# A helical minibinder against Altered inheritance of mitochondria protein 19

The binder covers a largely helical surface of Altered inheritance of mitochondria protein 19 from Mortierellaceae, where aromatic and aliphatic side chains lie among small, polar and charged ones. The binder has 63 residues and meets this surface with two helices. All structures and binding outcomes here come from computational prediction, not from experiment.

Target sequence: MATTSASALEYQRSTLYRLAASPYPEWSLSALCAASIPAAARLSPAMPHFGIVMGFSAIWAGSGYMKYVGDAENGSGTTTAWCLTYLFLNLRRTIRQPKPMPSLLVAGVFSNLVISGRKTLEVEFGI

Starting binder: DHSPEYGAIGSAAISLHLIAFVLALINPAAKPLLREARKIHIYTIIYLAIEIERERERERERN

Predicted structure:
Amino acid sequence: MATTSASALEYQRSTLYRLAASPYPEWSLSALCAASIPAAARLSPAMPHFGIVMGFSAIWAGSGYMKYVGDAENGSGTTTAWCLTYLFLNLRRTIRQPKPMPSLLVAGVFSNLVISGRKTLEVEFGI
Amino acid sequence: DHSPEYGAIGSAAISLHLIAFVLALINPAAKPLLREARKIHIYTIIYLAIEIERERERERERN
Repeated sequence: MATTSASALEYQRSTLYRLAASPYPEWSLSALCAASIPAAARLSPAMPHFGIVMGFSAIWAGSGYMKYVGDAENGSGTTTAWCLTYLFLNLRRTIRQPKPMPSLLVAGVFSNLVISGRKTLEVEFGI
Repeated sequence: DHSPEYGAIGSAAISLHLIAFVLALINPAAKPLLREARKIHIYTIIYLAIEIERERERERERN
């Protein structure tokens, strides 16, 4: 039970470490991405091409699988790289045309980037 | 956009990472390759983001 400010900080840090080792953030993002495929297939101007959406969904499912089998370093790094790529490709469009599904995808990508990016910085830079 | 070099560089980094990712899923001996391909992918995307923003800045200044 957390009873002090130091304990609260330790609790939050422990939660981020557990999420970074867990495949569930990536699998949730993969499922959300897969749910957006119908909108992308209708050639909505706010959505990425459906092939891109399918590709990202598959990649994040695979990176979650790497975390599931115990390889959180490579899984987190893969998630980070592809989250950055998704934002590089789609962030400007989503800001210009803030529709519900693309905005939710960007929010999910950013959340995963925070979780897995923290782990990747730790691995890459020893922080 | 009239910068096919950026598309080629980005495509190469993405392809390398995808190939290494699939290989590492099949054969754990490919995990060092995956680590290097991941670094290349991240560096390339950051580089491209910076360069494309610099191109947009120059275009705004001309207009």

Each variant adds mutations to the working design, the best binder so far, and is compared with it. Residues belong to the binder unless identified as the target's.

## The middle of the interface

With H17V and R38A, predicted binding is greatly reduced. In the starting design, His17 on the first helix hydrogen-bonds to target Trp82, while Arg38 on the second hydrogen-bonds to target Asn74 and forms a salt bridge with target Glu124. Valine and alanine side chains can make none of these bonds, which may be why the variant cannot be placed reliably on the target.

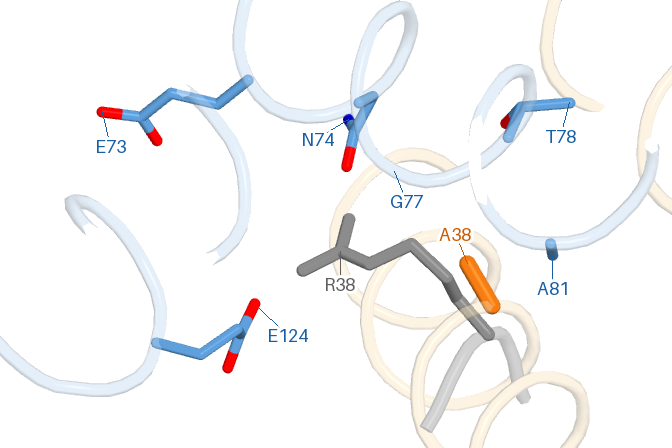
R38A near target Asn74 and Glu124, with the old side chain gray, the new one orange and target residues blue. Only one of the repeated predictions is pictured each time, with dashes for its possible hydrogen bonds; the text counts only contacts that most of the models share.

Combining I14K, H41T and I45Y makes the modelled interaction much weaker, and its geometry is uncertain. Originally, Ile14 and His41 rest against target Trp82, His41 hydrogen-bonds to target Thr85, and Ile45 meets target Leu84, Thr85 and Phe88. A new charge, a shorter polar side chain or an added ring could each upset this patch.

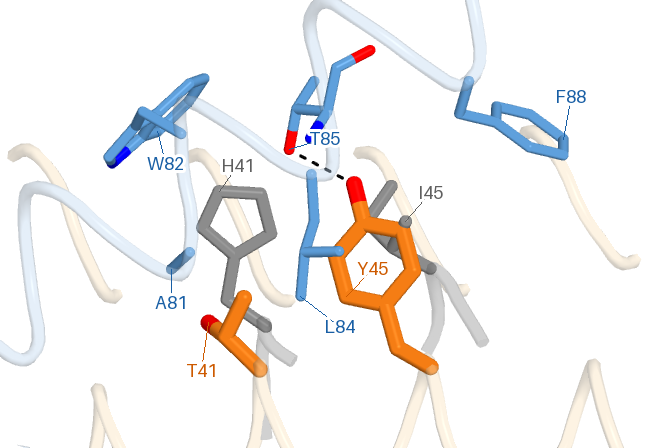
I45Y and H41T beside target Trp82, Leu84, Thr85 and Phe88.

The variant carrying G7E, I14M and I42T is predicted to bind more tightly. Position 7 has no steady contact before or after, Met14 takes over the packing on target Trp82, and Thr42 only grazes target Ala81, where isoleucine sat firmly. Elsewhere, His17 gains a hydrogen bond to target Thr78 and Leu25 reaches target Met66, suggesting that the first helix settles better. This becomes the working design.

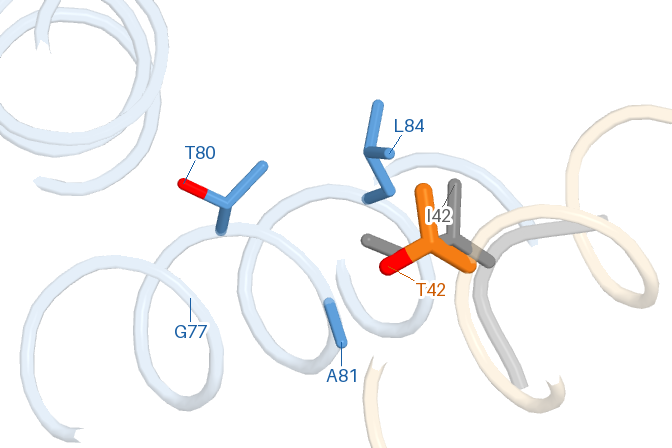
I42T with target Thr80, Ala81 and Leu84.

## Around target Asn74 and Glu124

After L34F and R38K, the modelled interface deteriorates sharply. Phe34 still lies against target Met66 and Asn74, and Lys38 keeps the salt bridge to target Glu124, though not arginine's hydrogen bond to target Asn74. His17 loses its bond to target Thr78, and Phe21 leaves target Ser63 and Thr78. The bulkier residue at 34 may be nudging the neighbouring helix.

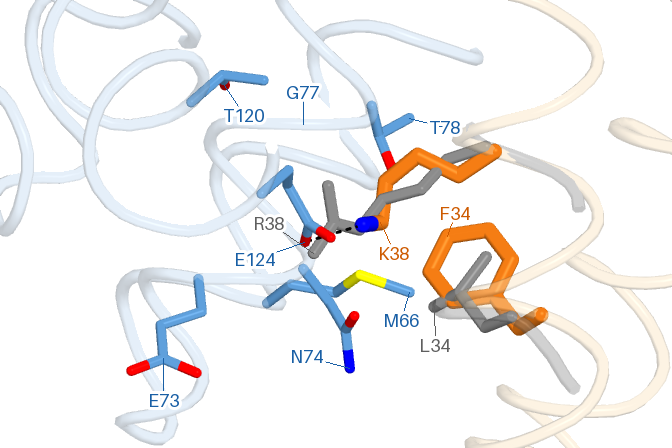
R38K and L34F among target Met66, Asn74 and Glu124.

L34T, R35V and A49K together are expected to reduce affinity greatly. The smaller Thr34 only brushes target Met66 and Asn74, which leucine covered. Position 35 makes light contact either way, and Lys49 meets target Phe88 as alanine did. Ile45, however, loses that ring, and His17 loses its bond to target Thr78, so the loosening appears widespread.

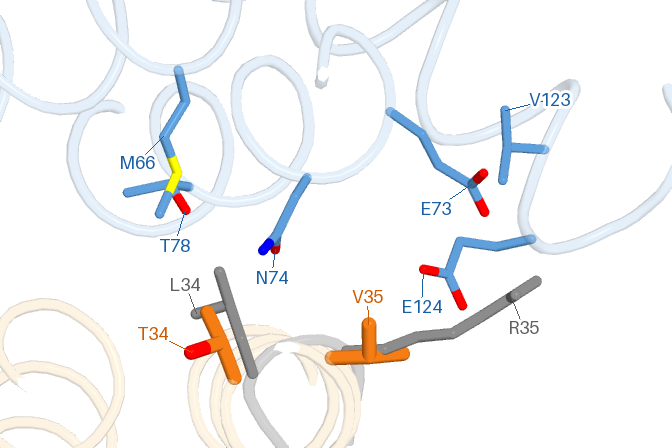
L34T and R35V near target Met66, Glu73 and Asn74.

With H17Q, F21I and R38F, the binder is predicted to bind far more weakly. Gln17 keeps the hydrogen bond to target Trp82 but not the one to target Thr78, and Ile21 misses target Ser63 and Thr78, which the ring reached. Phe38 lies on target Asn74 and Gly77 without arginine's polar bonds. Glu7 and Met14 pick up new contacts, evidently not enough to compensate.

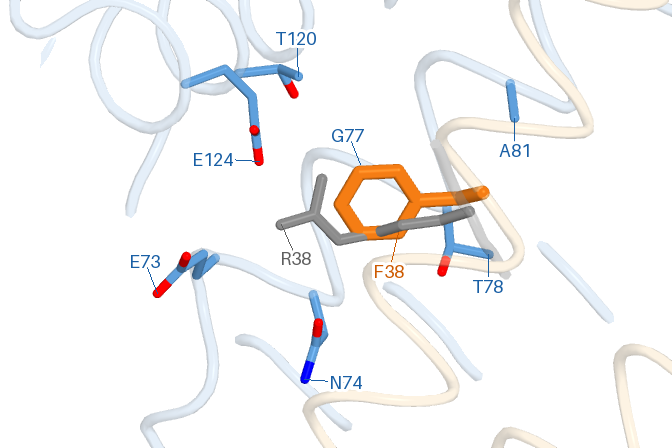
R38F beside target Asn74, Gly77 and Glu124.

R38Y with I45M makes the modelled interaction stronger, and both are carried forward. Tyr38 lies across target Asn74, Gly77 and Glu124, replacing the salt bridge to that glutamate with a hydrogen bond. Glycine leaves room on a helix surface for a flat ring, and tyrosine adds the hydroxyl that phenylalanine lacks. Met45 keeps only target Thr85 of isoleucine's partners, so tyrosine seems the likelier contributor, although the mutations are not separated.

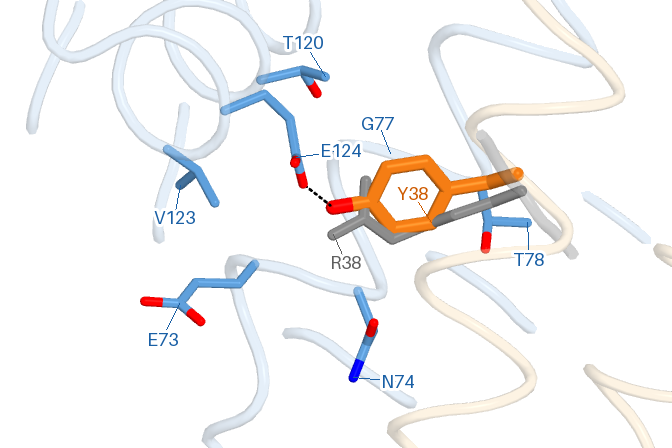
R38Y with target Asn74, Gly77 and Glu124.

Predicted binding is improved by P4E, N27D and T42I, which all join the working design. Positions 4 and 27 make no lasting contact with the target in either form. Where Thr42 packed only against target Leu84, the restored isoleucine also covers target Thr80 and Ala81. Its larger nonpolar surface plausibly fills this spot better, a reminder that a successful variant may carry a mutation that is not itself helpful.

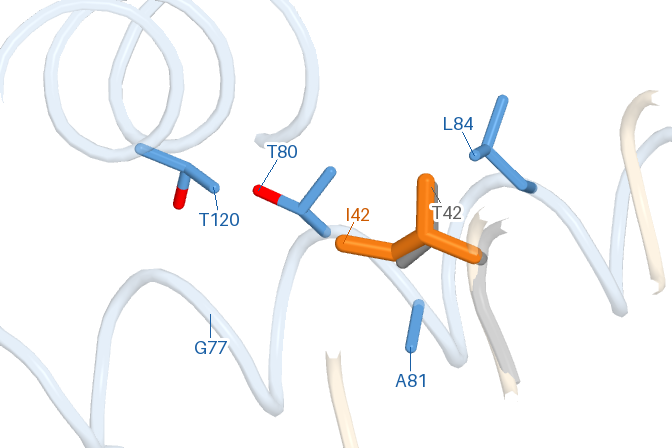
T42I among target Thr80, Ala81 and Leu84.

Y38R paired with I46F is expected to reduce affinity. Arginine regains its salt bridge to target Glu124 but lacks tyrosine's packing against that residue and target Asn74. Arg35 meanwhile loses its own bridge to the same glutamate, so the arginines may compete. Phe46 makes a new contact with target Leu84, but Ile42 gives up its hold there.

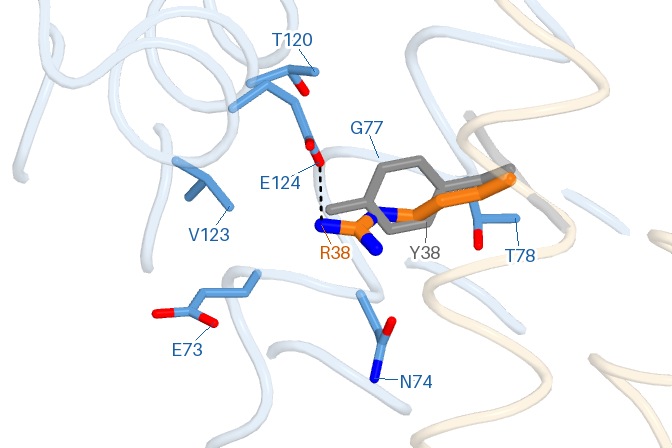
Y38R near target Asn74, Gly77 and Glu124.

## Around target Trp82 and Gly62

The modelled interface deteriorates badly with H41W and M45I. Trp41 reproduces histidine's contacts, including the hydrogen bond to target Thr85, and Ile45 adds target Leu84, so the local contacts do not explain the drop. One possibility is that the larger ring disturbs His17, which loses its bond to target Thr78.

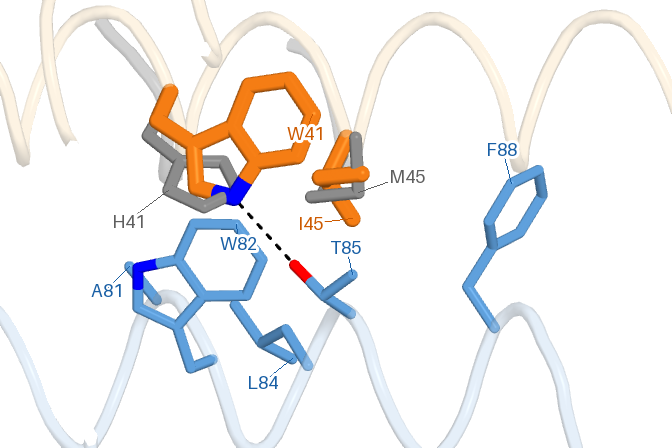
H41W and M45I beside target Trp82, Leu84 and Thr85.

M14L, H41M and I52M leave predicted binding much reduced. Leu14 stays on target Trp82 and Met52 on target Phe88, like their predecessors. Met41 still meets target Ala81 and Trp82, but touches target Thr85 without hydrogen-bonding to it. Taken with the previous variant, this suggests that position 41 needs both histidine's compact shape and its polarity.

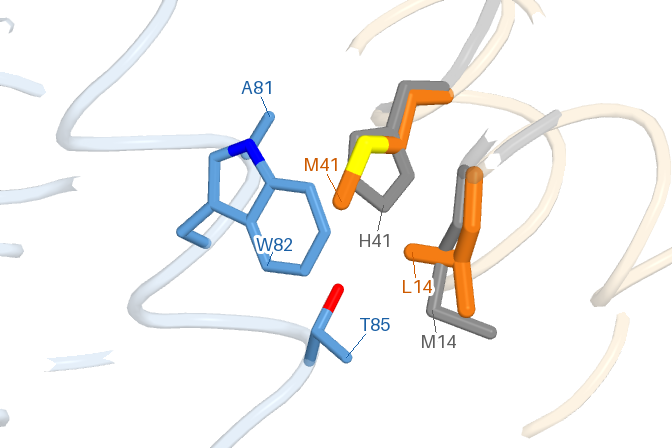
H41M and M14L with target Ala81, Trp82 and Thr85.

With F21R, L34Q and I42M, the modelled interaction gets far weaker. Phe21 had spread over target Gly62, Ser63, Met66 and Thr78. Arginine keeps only the glycine of that set and hydrogen-bonds to the backbone of target Ile59. Gln34 also lets go of target Met66, while Met42 extends to target Thr120. Stripping nonpolar cover from the target methionine is a likely cost.

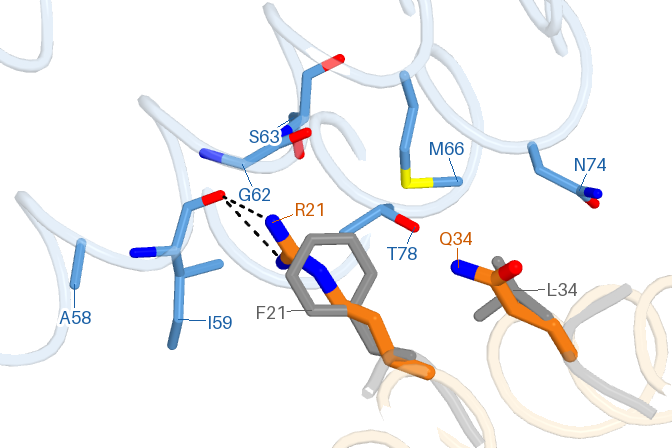
F21R and L34Q near target Ile59, Gly62, Met66 and Asn74.

A variant with M14S, R35M and L48H is predicted to bind much more weakly, with no dependable bound arrangement. In the working design, Met14 leans on target Trp82, Leu48 leans on target Phe88, and Arg35 forms salt bridges with target Glu73 and Glu124. Making the hydrophobic residues polar and removing the charge probably weakens several parts of the interface at once.

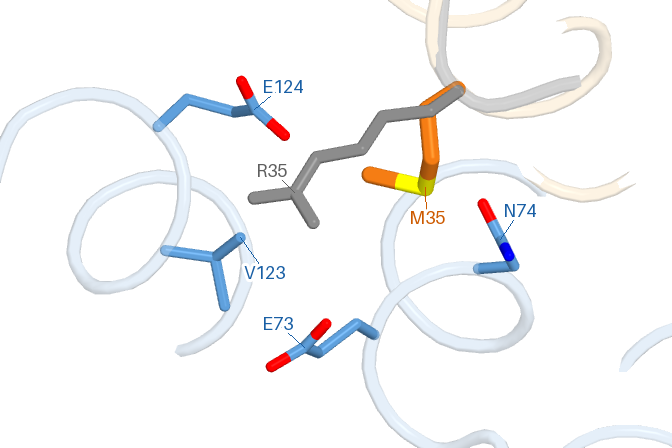
R35M, with the variant laid onto the earlier design's pose, near target Glu73 and Glu124.

## The flanks at target Asp71 and Phe88

M14Y, A24Q and A49Q cause a large fall in predicted binding. Tyr14 remains on target Trp82, Gln24 is as marginal a contact as alanine was, and Gln49 sits more fully against target Phe88. The losses are elsewhere: Phe21, Leu25 and Lys31 stop packing against target Ser63, Tyr65 and Asp71, respectively. The added bulk may lift this end of the binder.

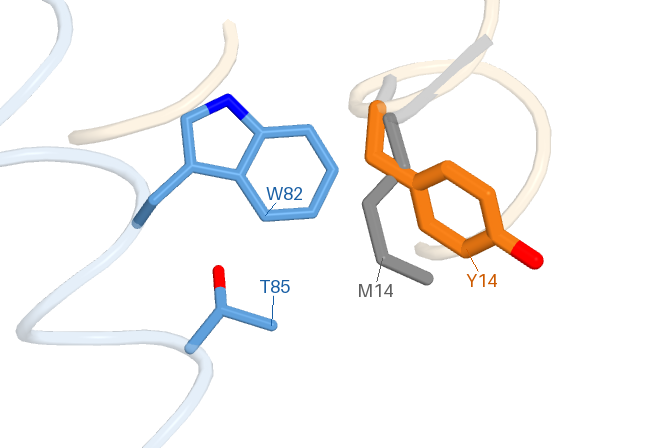
M14Y beside target Trp82 and Thr85.

The modelled interaction gets weaker with M14L and A24K. Leu14 preserves the contact with target Trp82. Lys24 rests on target Met66, which alanine only skimmed, and forms a salt bridge with target Asp71. But Lys31 loses its bridge to that aspartate, and Phe21 slips off target Ser63. The new charge seems to displace an existing partner.

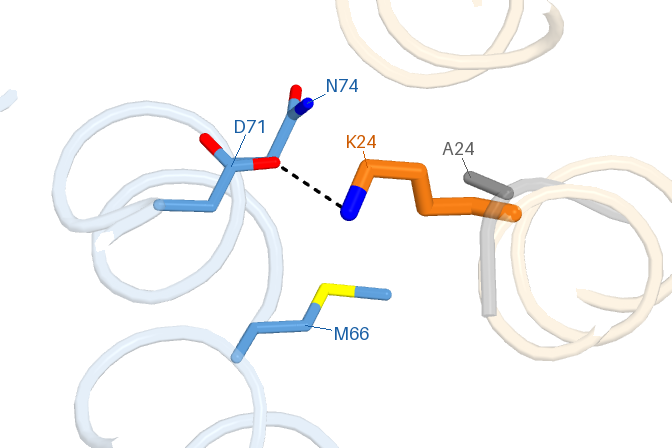
A24K with target Met66, Asp71 and Asn74.

K31L, I42L and A49F leave predicted binding essentially unchanged, and the working design stays as it is. Leu31 gives up the salt bridge to target Asp71, and Leu42 keeps target Thr80 and Ala81 but loses target Leu84. Phe49 reaches well beyond alanine, onto target Leu84, Leu87 and Phe88. Gains on one flank may offset the losses elsewhere.

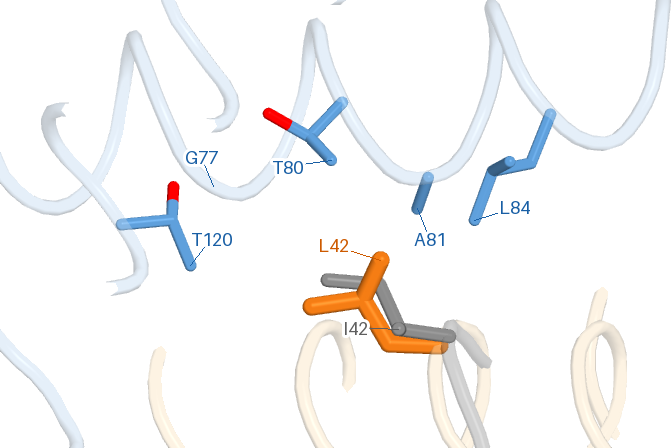
I42L among target Thr80, Ala81 and Leu84.

H17R, K31R and L34F are expected to reduce affinity severely, and the variant has no trustworthy placement. Arginine at 31 conserves the charge that paired with target Asp71. The likelier problems are a long, charged side chain where His17 bonded to target Thr78 and Trp82, and a ring where Leu34 fitted against target Met66 and Asn74.

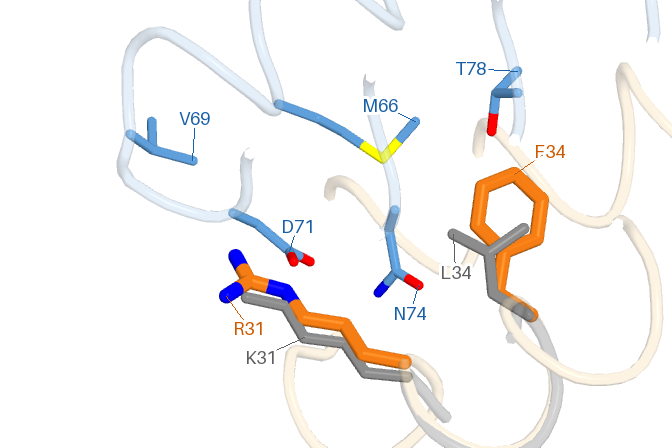
L34F and K31R near target Met66, Asp71 and Asn74.

With H17V, A49M and R56Y, the modelled interface deteriorates greatly. Val17 touches target Trp82 but cannot form histidine's hydrogen bonds. Met49 adds packing on target Leu84 and Phe88, and Tyr56 removes a positive charge from beside target Arg92 while hardly contacting it. Those changes look benign, so suspicion falls on the loss of His17.

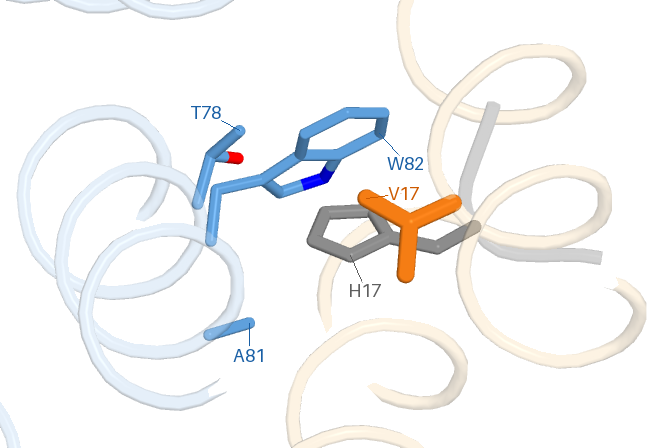
H17V beside target Thr78, Ala81 and Trp82.

## The whole interface

The best design carries P4E, G7E, I14M, N27D, R38Y and I45M, with position 42 back at its original isoleucine. It is predicted to bind far more tightly than the starting binder, and its interface is modelled with confidence.

Final binder: DHSEEYEAIGSAAMSLHLIAFVLALIDPAAKPLLREAYKIHIYTMIYLAIEIERERERERERN

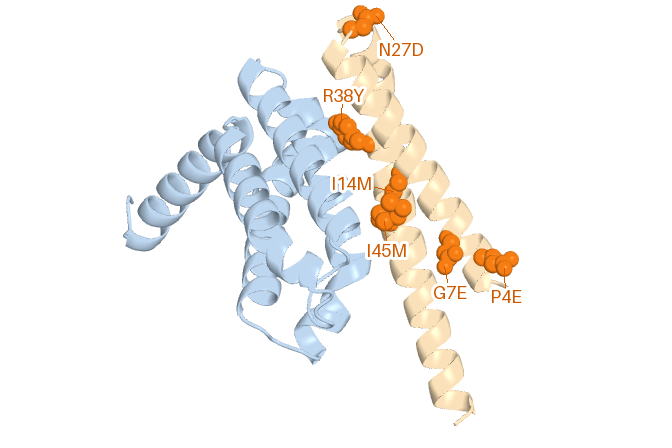
The final complex, with the target pale blue, the binder pale orange and side chains that differ from the start as orange spheres.

Since every variant combines mutations, the preferences of single positions are inferences. The predictions favor compact, hydrogen-bonding histidines at the centre: His17 for target Thr78 and Trp82, and His41 for target Thr85. Beside them, they favor aromatic Phe21 over target Gly62 and Met66, and aliphatic Leu34 against target Met66 and Asn74. Every variant replacing one of these four binder residues fares far worse.

Near target Glu73 and Glu124, the predictions favor positive Arg35 alongside Tyr38, whose ring covers target Gly77 while its hydroxyl can bond to target Glu124. Nonpolar side chains suit the remaining packing: Met14 on target Trp82, Ile42 on target Thr80, Ala81 and Leu84, Met45 on target Thr85, and Leu48 and Ile52 on target Phe88. Positions 31, 42 and 49 show some latitude. The predictions argue against resizing the central residues, making the hydrophobic contacts at 14, 21 and 34 polar, and adding positive charges that compete for a target carboxylate already paired.